# Side-chain swaps in a minibinder against an 8-oxo-dGTP diphosphatase

A lone tryptophan sits on a strand in the binding site of this 8-oxo-dGTP diphosphatase from Actinomycetaceae. It shares the site with leucines and prolines, an acidic loop, and a helix bearing lysine and arginine. The binder addressed to this surface is a helical protein of 70 residues.

Target sequence: MKKLVVAAAFMRGEGAEAQVFAAARAYPQELRGLYELPGGKVEPGERPSDALVREIREELGCDIELGQPVLSKDEDGAWPVLGGRRMLVWLAHPIGSPQVGNGHLEARWVAASDLHKITWIEPDVPIVEAAFKLYVRGLDSFGACEGPAIY

Starting binder: QEELEEDFLQLVSALQRNGKPDVERFRALKKRLEAAGRAPALIERFRRFREFFSEETYEAALAFLESARQ

Folding the sequences together gives this model.
Amino acid sequence: MKKLVVAAAFMRGEGAEAQVFAAARAYPQELRGLYELPGGKVEPGERPSDALVREIREELGCDIELGQPVLSKDEDGAWPVLGGRRMLVWLAHPIGSPQVGNGHLEARWVAASDLHKITWIEPDVPIVEAAFKLYVRGLDSFGACEGPAIY
Amino acid sequence: QEELEEDFLQLVSALQRNGKPDVERFRALKKRLEAAGRAPALIERFRRFREFFSEETYEAALAFLESARQ
Repeated sequence: MKKLVVAAAFMRGEGAEAQVFAAARAYPQELRGLYELPGGKVEPGERPSDALVREIREELGCDIELGQPVLSKDEDGAWPVLGGRRMLVWLAHPIGSPQVGNGHLEARWVAASDLHKITWIEPDVPIVEAAFKLYVRGLDSFGACEGPAIY
Repeated sequence: QEELEEDFLQLVSALQRNGKPDVERFRALKKRLEAAGRAPALIERFRRFREFFSEETYEAALAFLESARQ
């Protein structure tokens, strides 16, 4: 069984002003102060998307609306991260205002041009870059759309 | 090829989020998939992404791809 984790790339803004939500870990000591996409482990018998909703409620006190998967190039679309784990990532939008709890020291909305101004947990860097590319392309390509009845 | 997959995943994600399909965009995508002959390859790849979607959304999206086979 894969060791699965899930994370949300909360994105806001347009074009060059697009931002990602980044949260600084409070623990363990060796990761303290390093920024990550918020999320957590998938529990036995839990669907990955349900795990993400649960983790965000626990960590940030809000609900989420899931968007498009942020796929790696690997066969399963997941990203390698610390501890031999595989991470599934979605673009997402928080419903309400995310507020960090005890698991994080703080959080910031960070523009692409400012990503180097914070220190990321290293495996998250390519994921954040992929999230920006996907988000900006989606806004430019389609815009918001609500179609008519079922095909 | 990469554009077709990305467009498909965007439409499926919107279906999952909104609970209803963007019929016009799915119809247009179907024509593109039929013209390119790419539905079989996309079906194979999409099965590997099952974990990203609810069961209902996954099955609907897979049925759409099957309908686009040539």

All structures and binding effects described here are computed predictions, and none has been measured.

At the start, the binder's first helix places E6 in a salt bridge with target R137, while its Q10, S13 and R17 meet target F142, Q68 and E65, respectively. On the third helix, binder R48 pairs with target E75, F49 lies against target L71, D76 and G77, and F52 rests among target P69, L71, L88 and the tryptophan, W90. Each step applies swaps chosen by a script to the running best, and only a variant predicted to be better replaces it.

## 1. P40G+R50P

P40G+R50P is predicted to make the binder tighter than the starting design. Both positions lie in the third helix, and neither holds a lasting contact before or after. Elsewhere, binder E3 and D7 engage target R137, binder R45 hydrogen-bonds to the backbone of target S72, and binder F49 leaves target G77. Glycine and proline alter backbone freedom, so the benefit may come from an adjustment of the helix. Both swaps are carried forward.

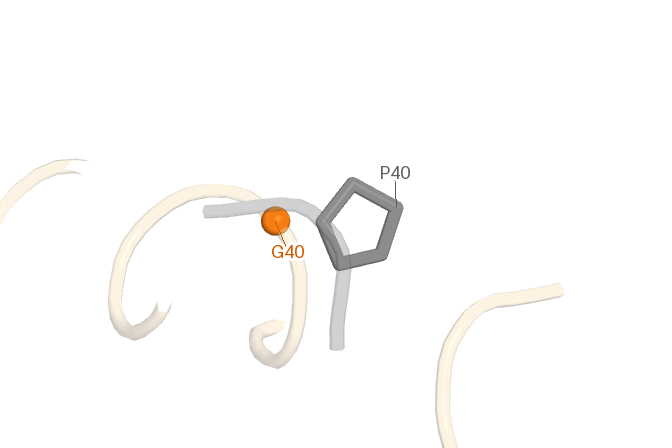
P40G, with no target residue near enough to draw; close-ups show the old side chain in gray, the new in orange and target residues in blue. Each close-up shows one of several predicted models, with close polar atoms joined by dashes; the text follows the consensus of the predictions, so the two can differ.

## 2. E6D+F52M

E6D+F52M is a predicted setback. The shorter binder D6 still touches target L134 but loses the salt bridge to R137. Binder M52 keeps the phenylalanine's neighbours and adds a backbone hydrogen bond to target W90. Either the acid's reduced reach or the missing aromatic ring could be responsible.

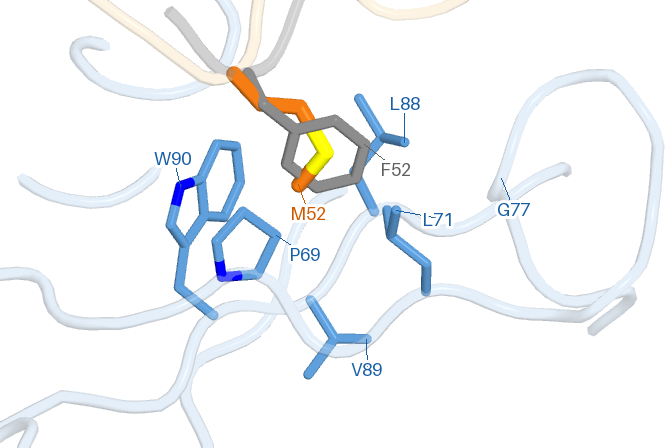
F52M among target P69, L71, L88 and W90.

## 3. E6W+F46L+F49R

Edited by E6W+F46L+F49R, the binder is expected to bind much less strongly. Binder W6 lies across target K133, L134 and R137 but cannot form a salt bridge. Binder R49 gains one with target D76 while giving up the nonpolar contact with L71, and position 46 makes no steady contact either way. The new charge pair apparently cannot offset the other changes.

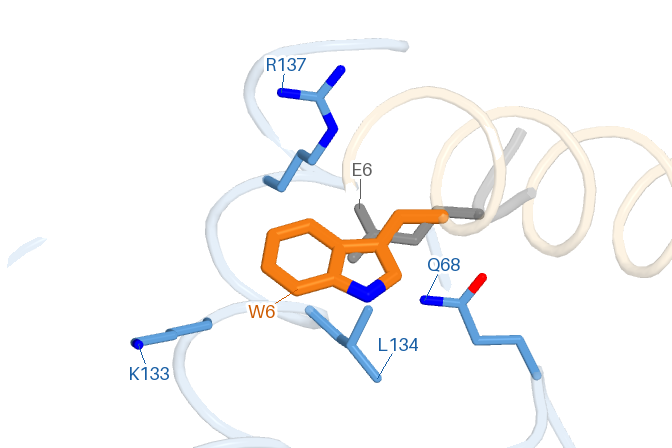
E6W beside target Q68, K133, L134 and R137.

## 4. E6Q+F52W

Against the running best, the E6Q+F52W variant is modelled to bind more weakly. Binder Q6 has glutamate's length without its charge, and the salt bridge to target R137 becomes a hydrogen bond. Binder W52 retains the packing of F52 and also reaches target G77. Lost charge is a plausible cause, although the larger ring may contribute.

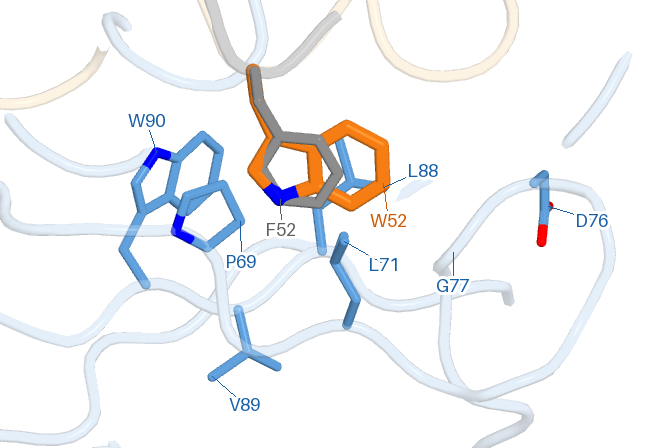
F52W with target P69, L71, G77, L88 and W90.

## 5. R48H+E51Q

R48H+E51Q is predicted to give a tighter binder than the running best. In the third helix, H48 replaces the salt bridge to target E75 with a hydrogen bond, and binder position 51 moves its contact from target P48 to L88. The backbone of binder F53 also bonds to target R47. A neutral amide may suit these nonpolar neighbours better than a carboxylate, but the swaps are not tested separately. Both are kept.

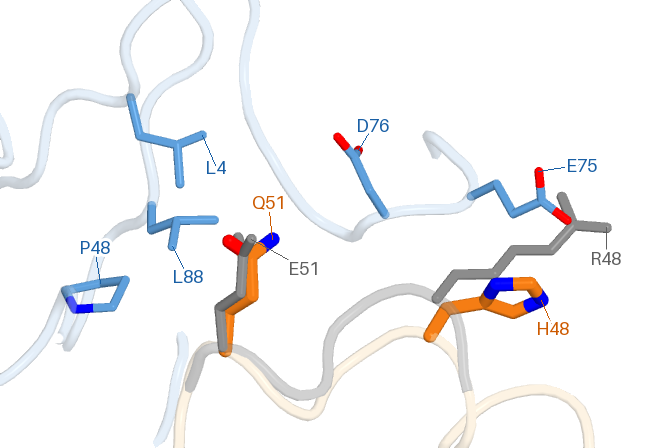
R48H and E51Q near target L4, P48, E75, D76 and L88.

## 6. S13T

S13T is likely a setback, according to the prediction. Threonine touches target G67 and Q68 just as serine does. Along the first helix, binder L9 replaces Q10 against target Q68, and binder E2 pairs with target K133. These contacts do not explain the decline, though threonine's branched side chain is generally less comfortable in a helix.

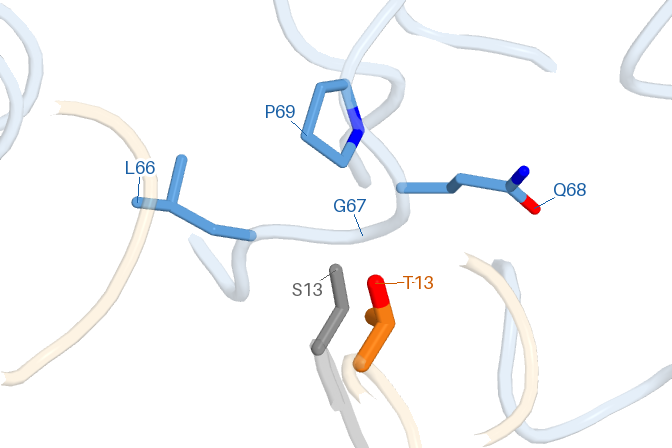
S13T alongside target L66, G67, Q68 and P69.

## 7. E3Q+E6Y+H48Y

With E3Q+E6Y+H48Y, the binder is expected to hold the target far less strongly. Binder Q3 and Y6 still meet target R137, but the salt bridges from both positions disappear, as does that from binder D7. Binder Y48 preserves the hydrogen bond to target E75. The loss of charge pairing around the target arginine therefore seems the likeliest explanation.

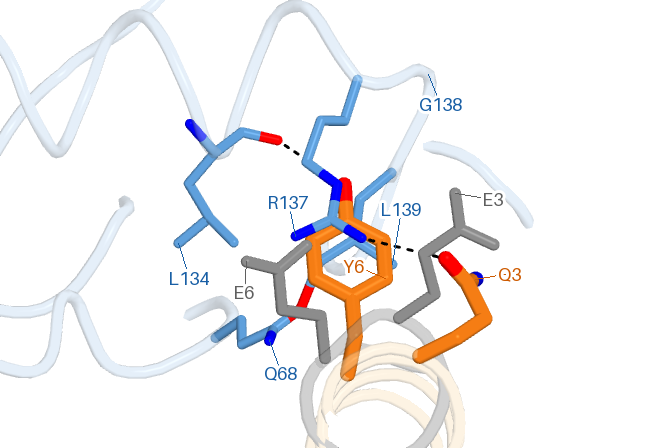
E6Y and E3Q around target Q68, L134 and R137.

## 8. F49L

Compared with the running best, the F49L variant is predicted to bind tighter. Leucine keeps the contact with target L71 and releases D76. Meanwhile, binder R45 gains a hydrogen bond to the backbone of target E75, and binder F52 reaches target G77. The smaller nonpolar side chain may let the third helix settle against the acidic loop. L49 is carried forward.

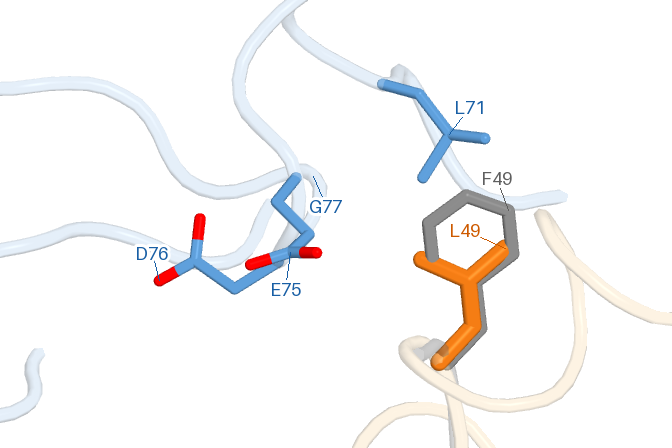
F49L next to target L71, E75, D76 and G77.

## 9. S13Q

S13Q is expected to make the binder looser than the running best. Glutamine spreads beyond target Q68 to L66 and G67, yet binder F52 loses its backbone hydrogen bond to target W90. Together with the threonine result, this suggests that position 13 suits a small residue, even when a larger one touches more of the target.

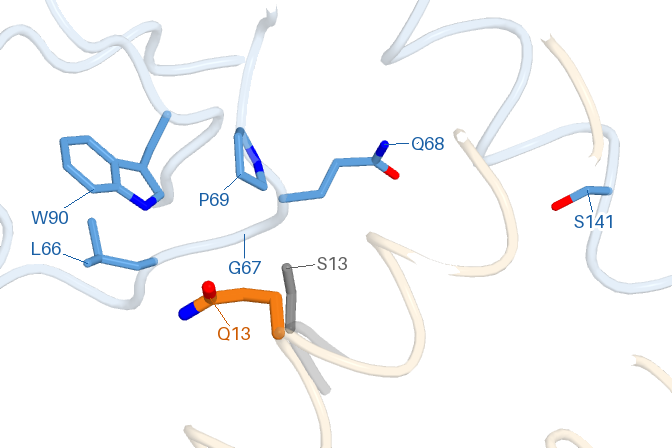
S13Q with target L66, G67, Q68, P69 and W90.

## 10. R25K+R45L+F53R

R25K+R45L+F53R is predicted to be a large setback. The variant cannot be placed reliably on the target, so only the old contacts offer clues. Binder R45 hydrogen-bonds to the backbone of target S72, D74 and E75, which a leucine side chain cannot do. Binder F53 rests on target P69, whereas R25, in the second helix, only grazes target C145. The swaps at 45 and 53 are thus the stronger suspects.

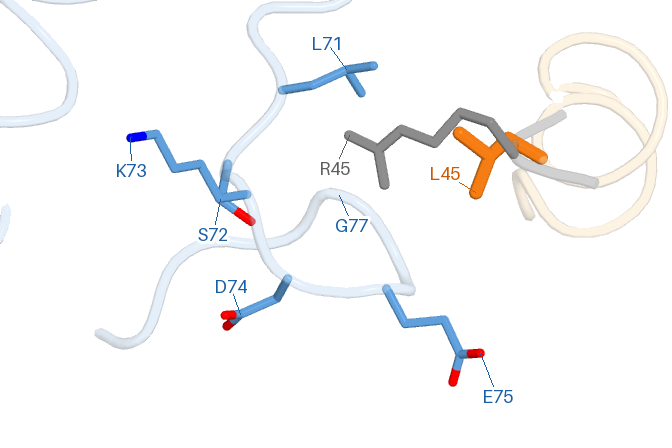
R45L laid onto the earlier design's pose, near target S72, K73, D74 and E75.

## 11. R25L+R45H+Q51S

If the binder carries R25L+R45H+Q51S, it is expected to bind much less strongly. Again, no dependable bound arrangement emerges. Binder R25 and Q51 make only marginal contacts in the running best, which points toward position 45. Histidine can donate hydrogen bonds, but it may be too short to span the target loop as arginine does.

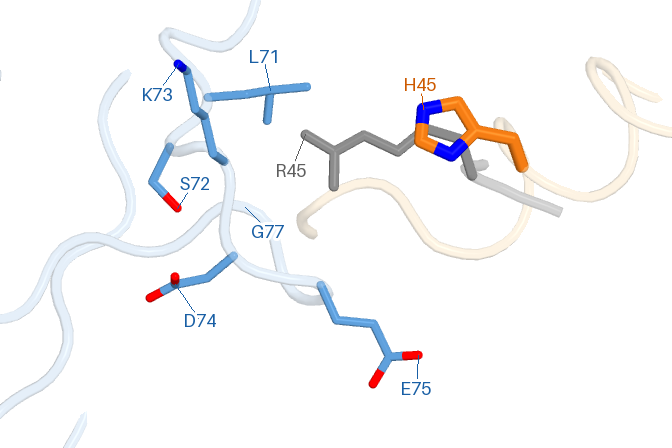
R45H overlaid on the earlier design's pose, beside target S72, K73, D74 and E75.

## 12. R17M

Set against the running best, the R17M variant is computed to bind more weakly. Methionine still lies against target E65, but the hydrogen bond to the backbone of target L66 is gone. This first-helix position appears to benefit from arginine's charged, hydrogen-bonding tip as well as its length.

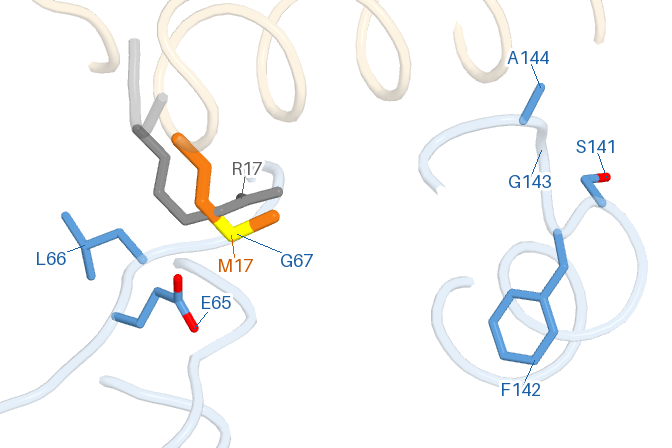
R17M near target E65, L66, G67 and F142.

## 13. E2Q+Q51L

E2Q+Q51L leaves predicted binding neither tighter nor looser. Binder position 2 loses a faint contact with target K133, while L51 settles on target L88, which glutamine only brushes. Both positions may be tolerant, or their effects may cancel. The running best is unchanged.

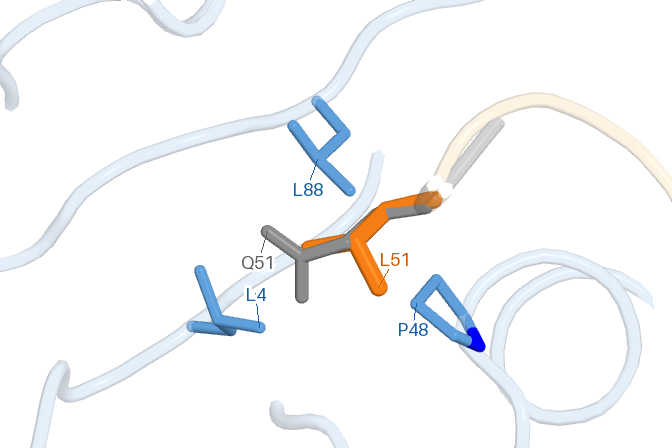
Q51L beside target L4, P48 and L88.

## 14. E5I+L9W+L49Y

E5I+L9W+L49Y is a severe predicted setback. Binder I5 has no stable contact, W9 extends from target L71 to Q68 and P69, and binder Y49 adds target D76 and G77. The binder shifts, separating its E3 and D7 from target R137 and its E6 from target L134. Extra bulk around target L71 may lever the first helix out of place.

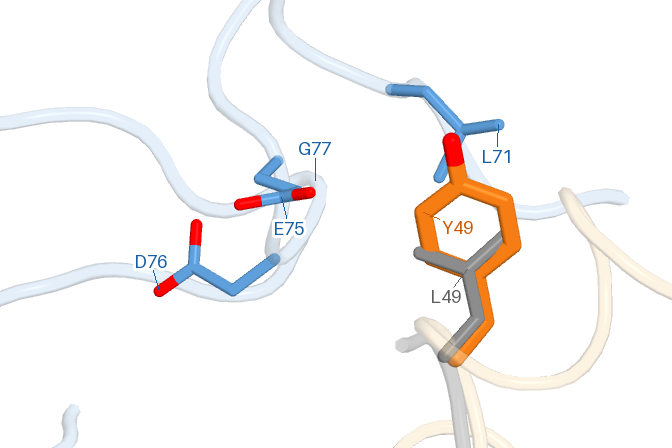
L49Y with target L71, E75, D76 and G77.

## 15. R25S+F52H

After R25S+F52H, the binder is expected to bind far less strongly. Binder S25 gives up only a glancing contact, H52 keeps all the phenylalanine's partners, and binder L9 loses target L71. The contacts change too little to explain so large a drop. One possibility is the cost of burying a polar imidazole among nonpolar side chains.

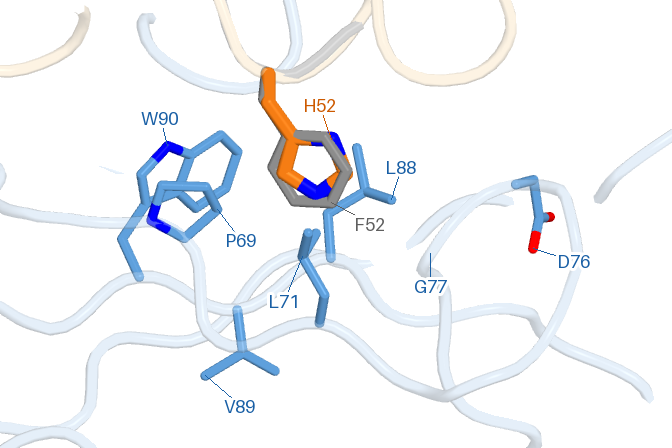
F52H amid target P69, L71, G77, L88 and W90.

## 16. F53I

Relative to the running best, the F53I variant is modelled to bind much more weakly. In the loop after the third helix, isoleucine fails to maintain the contact with target P69. Despite some new packing nearby, binder R45 and H48 lose hydrogen bonds to target E75, and binder L49 leaves target L71. The aromatic ring on proline may help seat this whole segment.

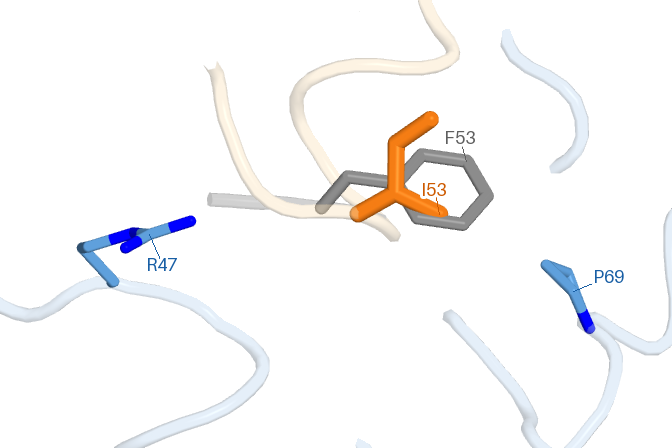
F53I near target R47 and P69.

## 17. Q10N+R25Y+I43L

Q10N+R25Y+I43L is predicted to make the binder tighter than the running best. Where binder Q10 only skims target Q68 and S141, N10 contacts target F142, I150 and Y151 and hydrogen-bonds to the backbone of Y151. Binder Y25 also meets target F142, while position 43 remains without a steady partner. Closer engagement of the target's C-terminal region may explain the gain, though no single swap can be credited. All three are kept.

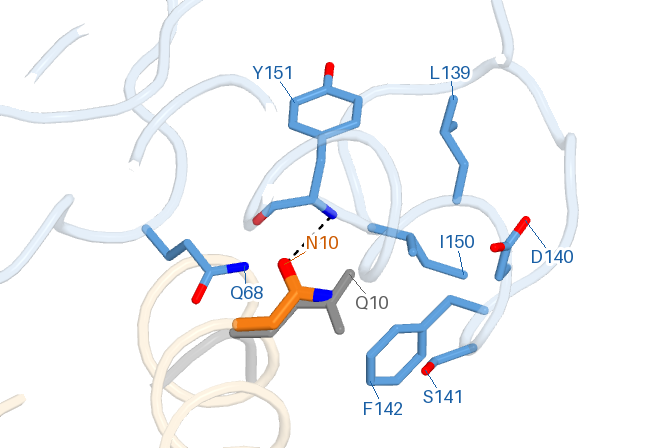
Q10N with target Q68, S141, F142, I150 and Y151.

## What the predictions favor

The best design overall carries Q10N+R25Y+P40G+I43L+R48H+F49L+R50P+E51Q. It is predicted to bind far better than the start, with a confidently modelled interface.

Final binder: QEELEEDFLNLVSALQRNGKPDVEYFRALKKRLEAAGRAGALLERFRHLPQFFSEETYEAALAFLESARQ

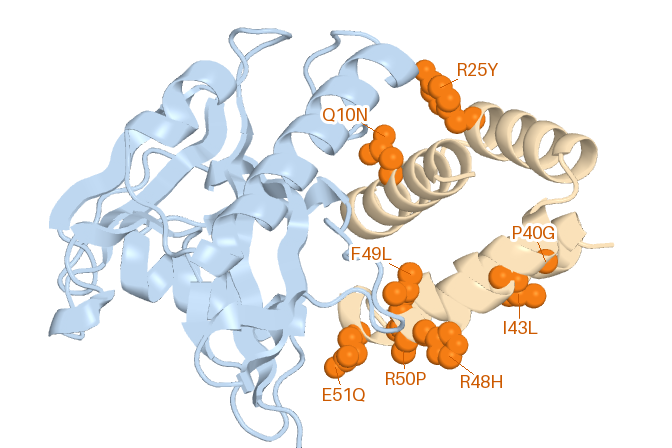
The final complex, with the target in pale blue, the binder in pale orange and side chains that differ from the start as orange spheres.

The predictions favor a nonpolar core of closely matched size: binder F52 against target P69, L71, L88 and W90, binder F53 on target P69, and binder leucines 9 and 49 on target L71. Single swaps support L49 and F53, whereas the case for F52 and L9 rests on combined swaps.

Around that core, they favor acidic binder residues at 3, 6 and 7 facing target R137, and arginines at 17 and 45 that reach the target backbone at L66 and along the acidic loop. Of these, only R17 is tested alone. Serine suits binder position 13. Binder H48 beside target E75, and binder N10 and Y25 around target F142, belong to favorable combinations.

The changes to avoid, on these predictions, are shortening or neutralizing the acid at binder position 6, replacing the arginines at 17 and 45, enlarging position 13, crowding target L71 with bulky side chains, and giving up the phenylalanine at binder position 52 or 53.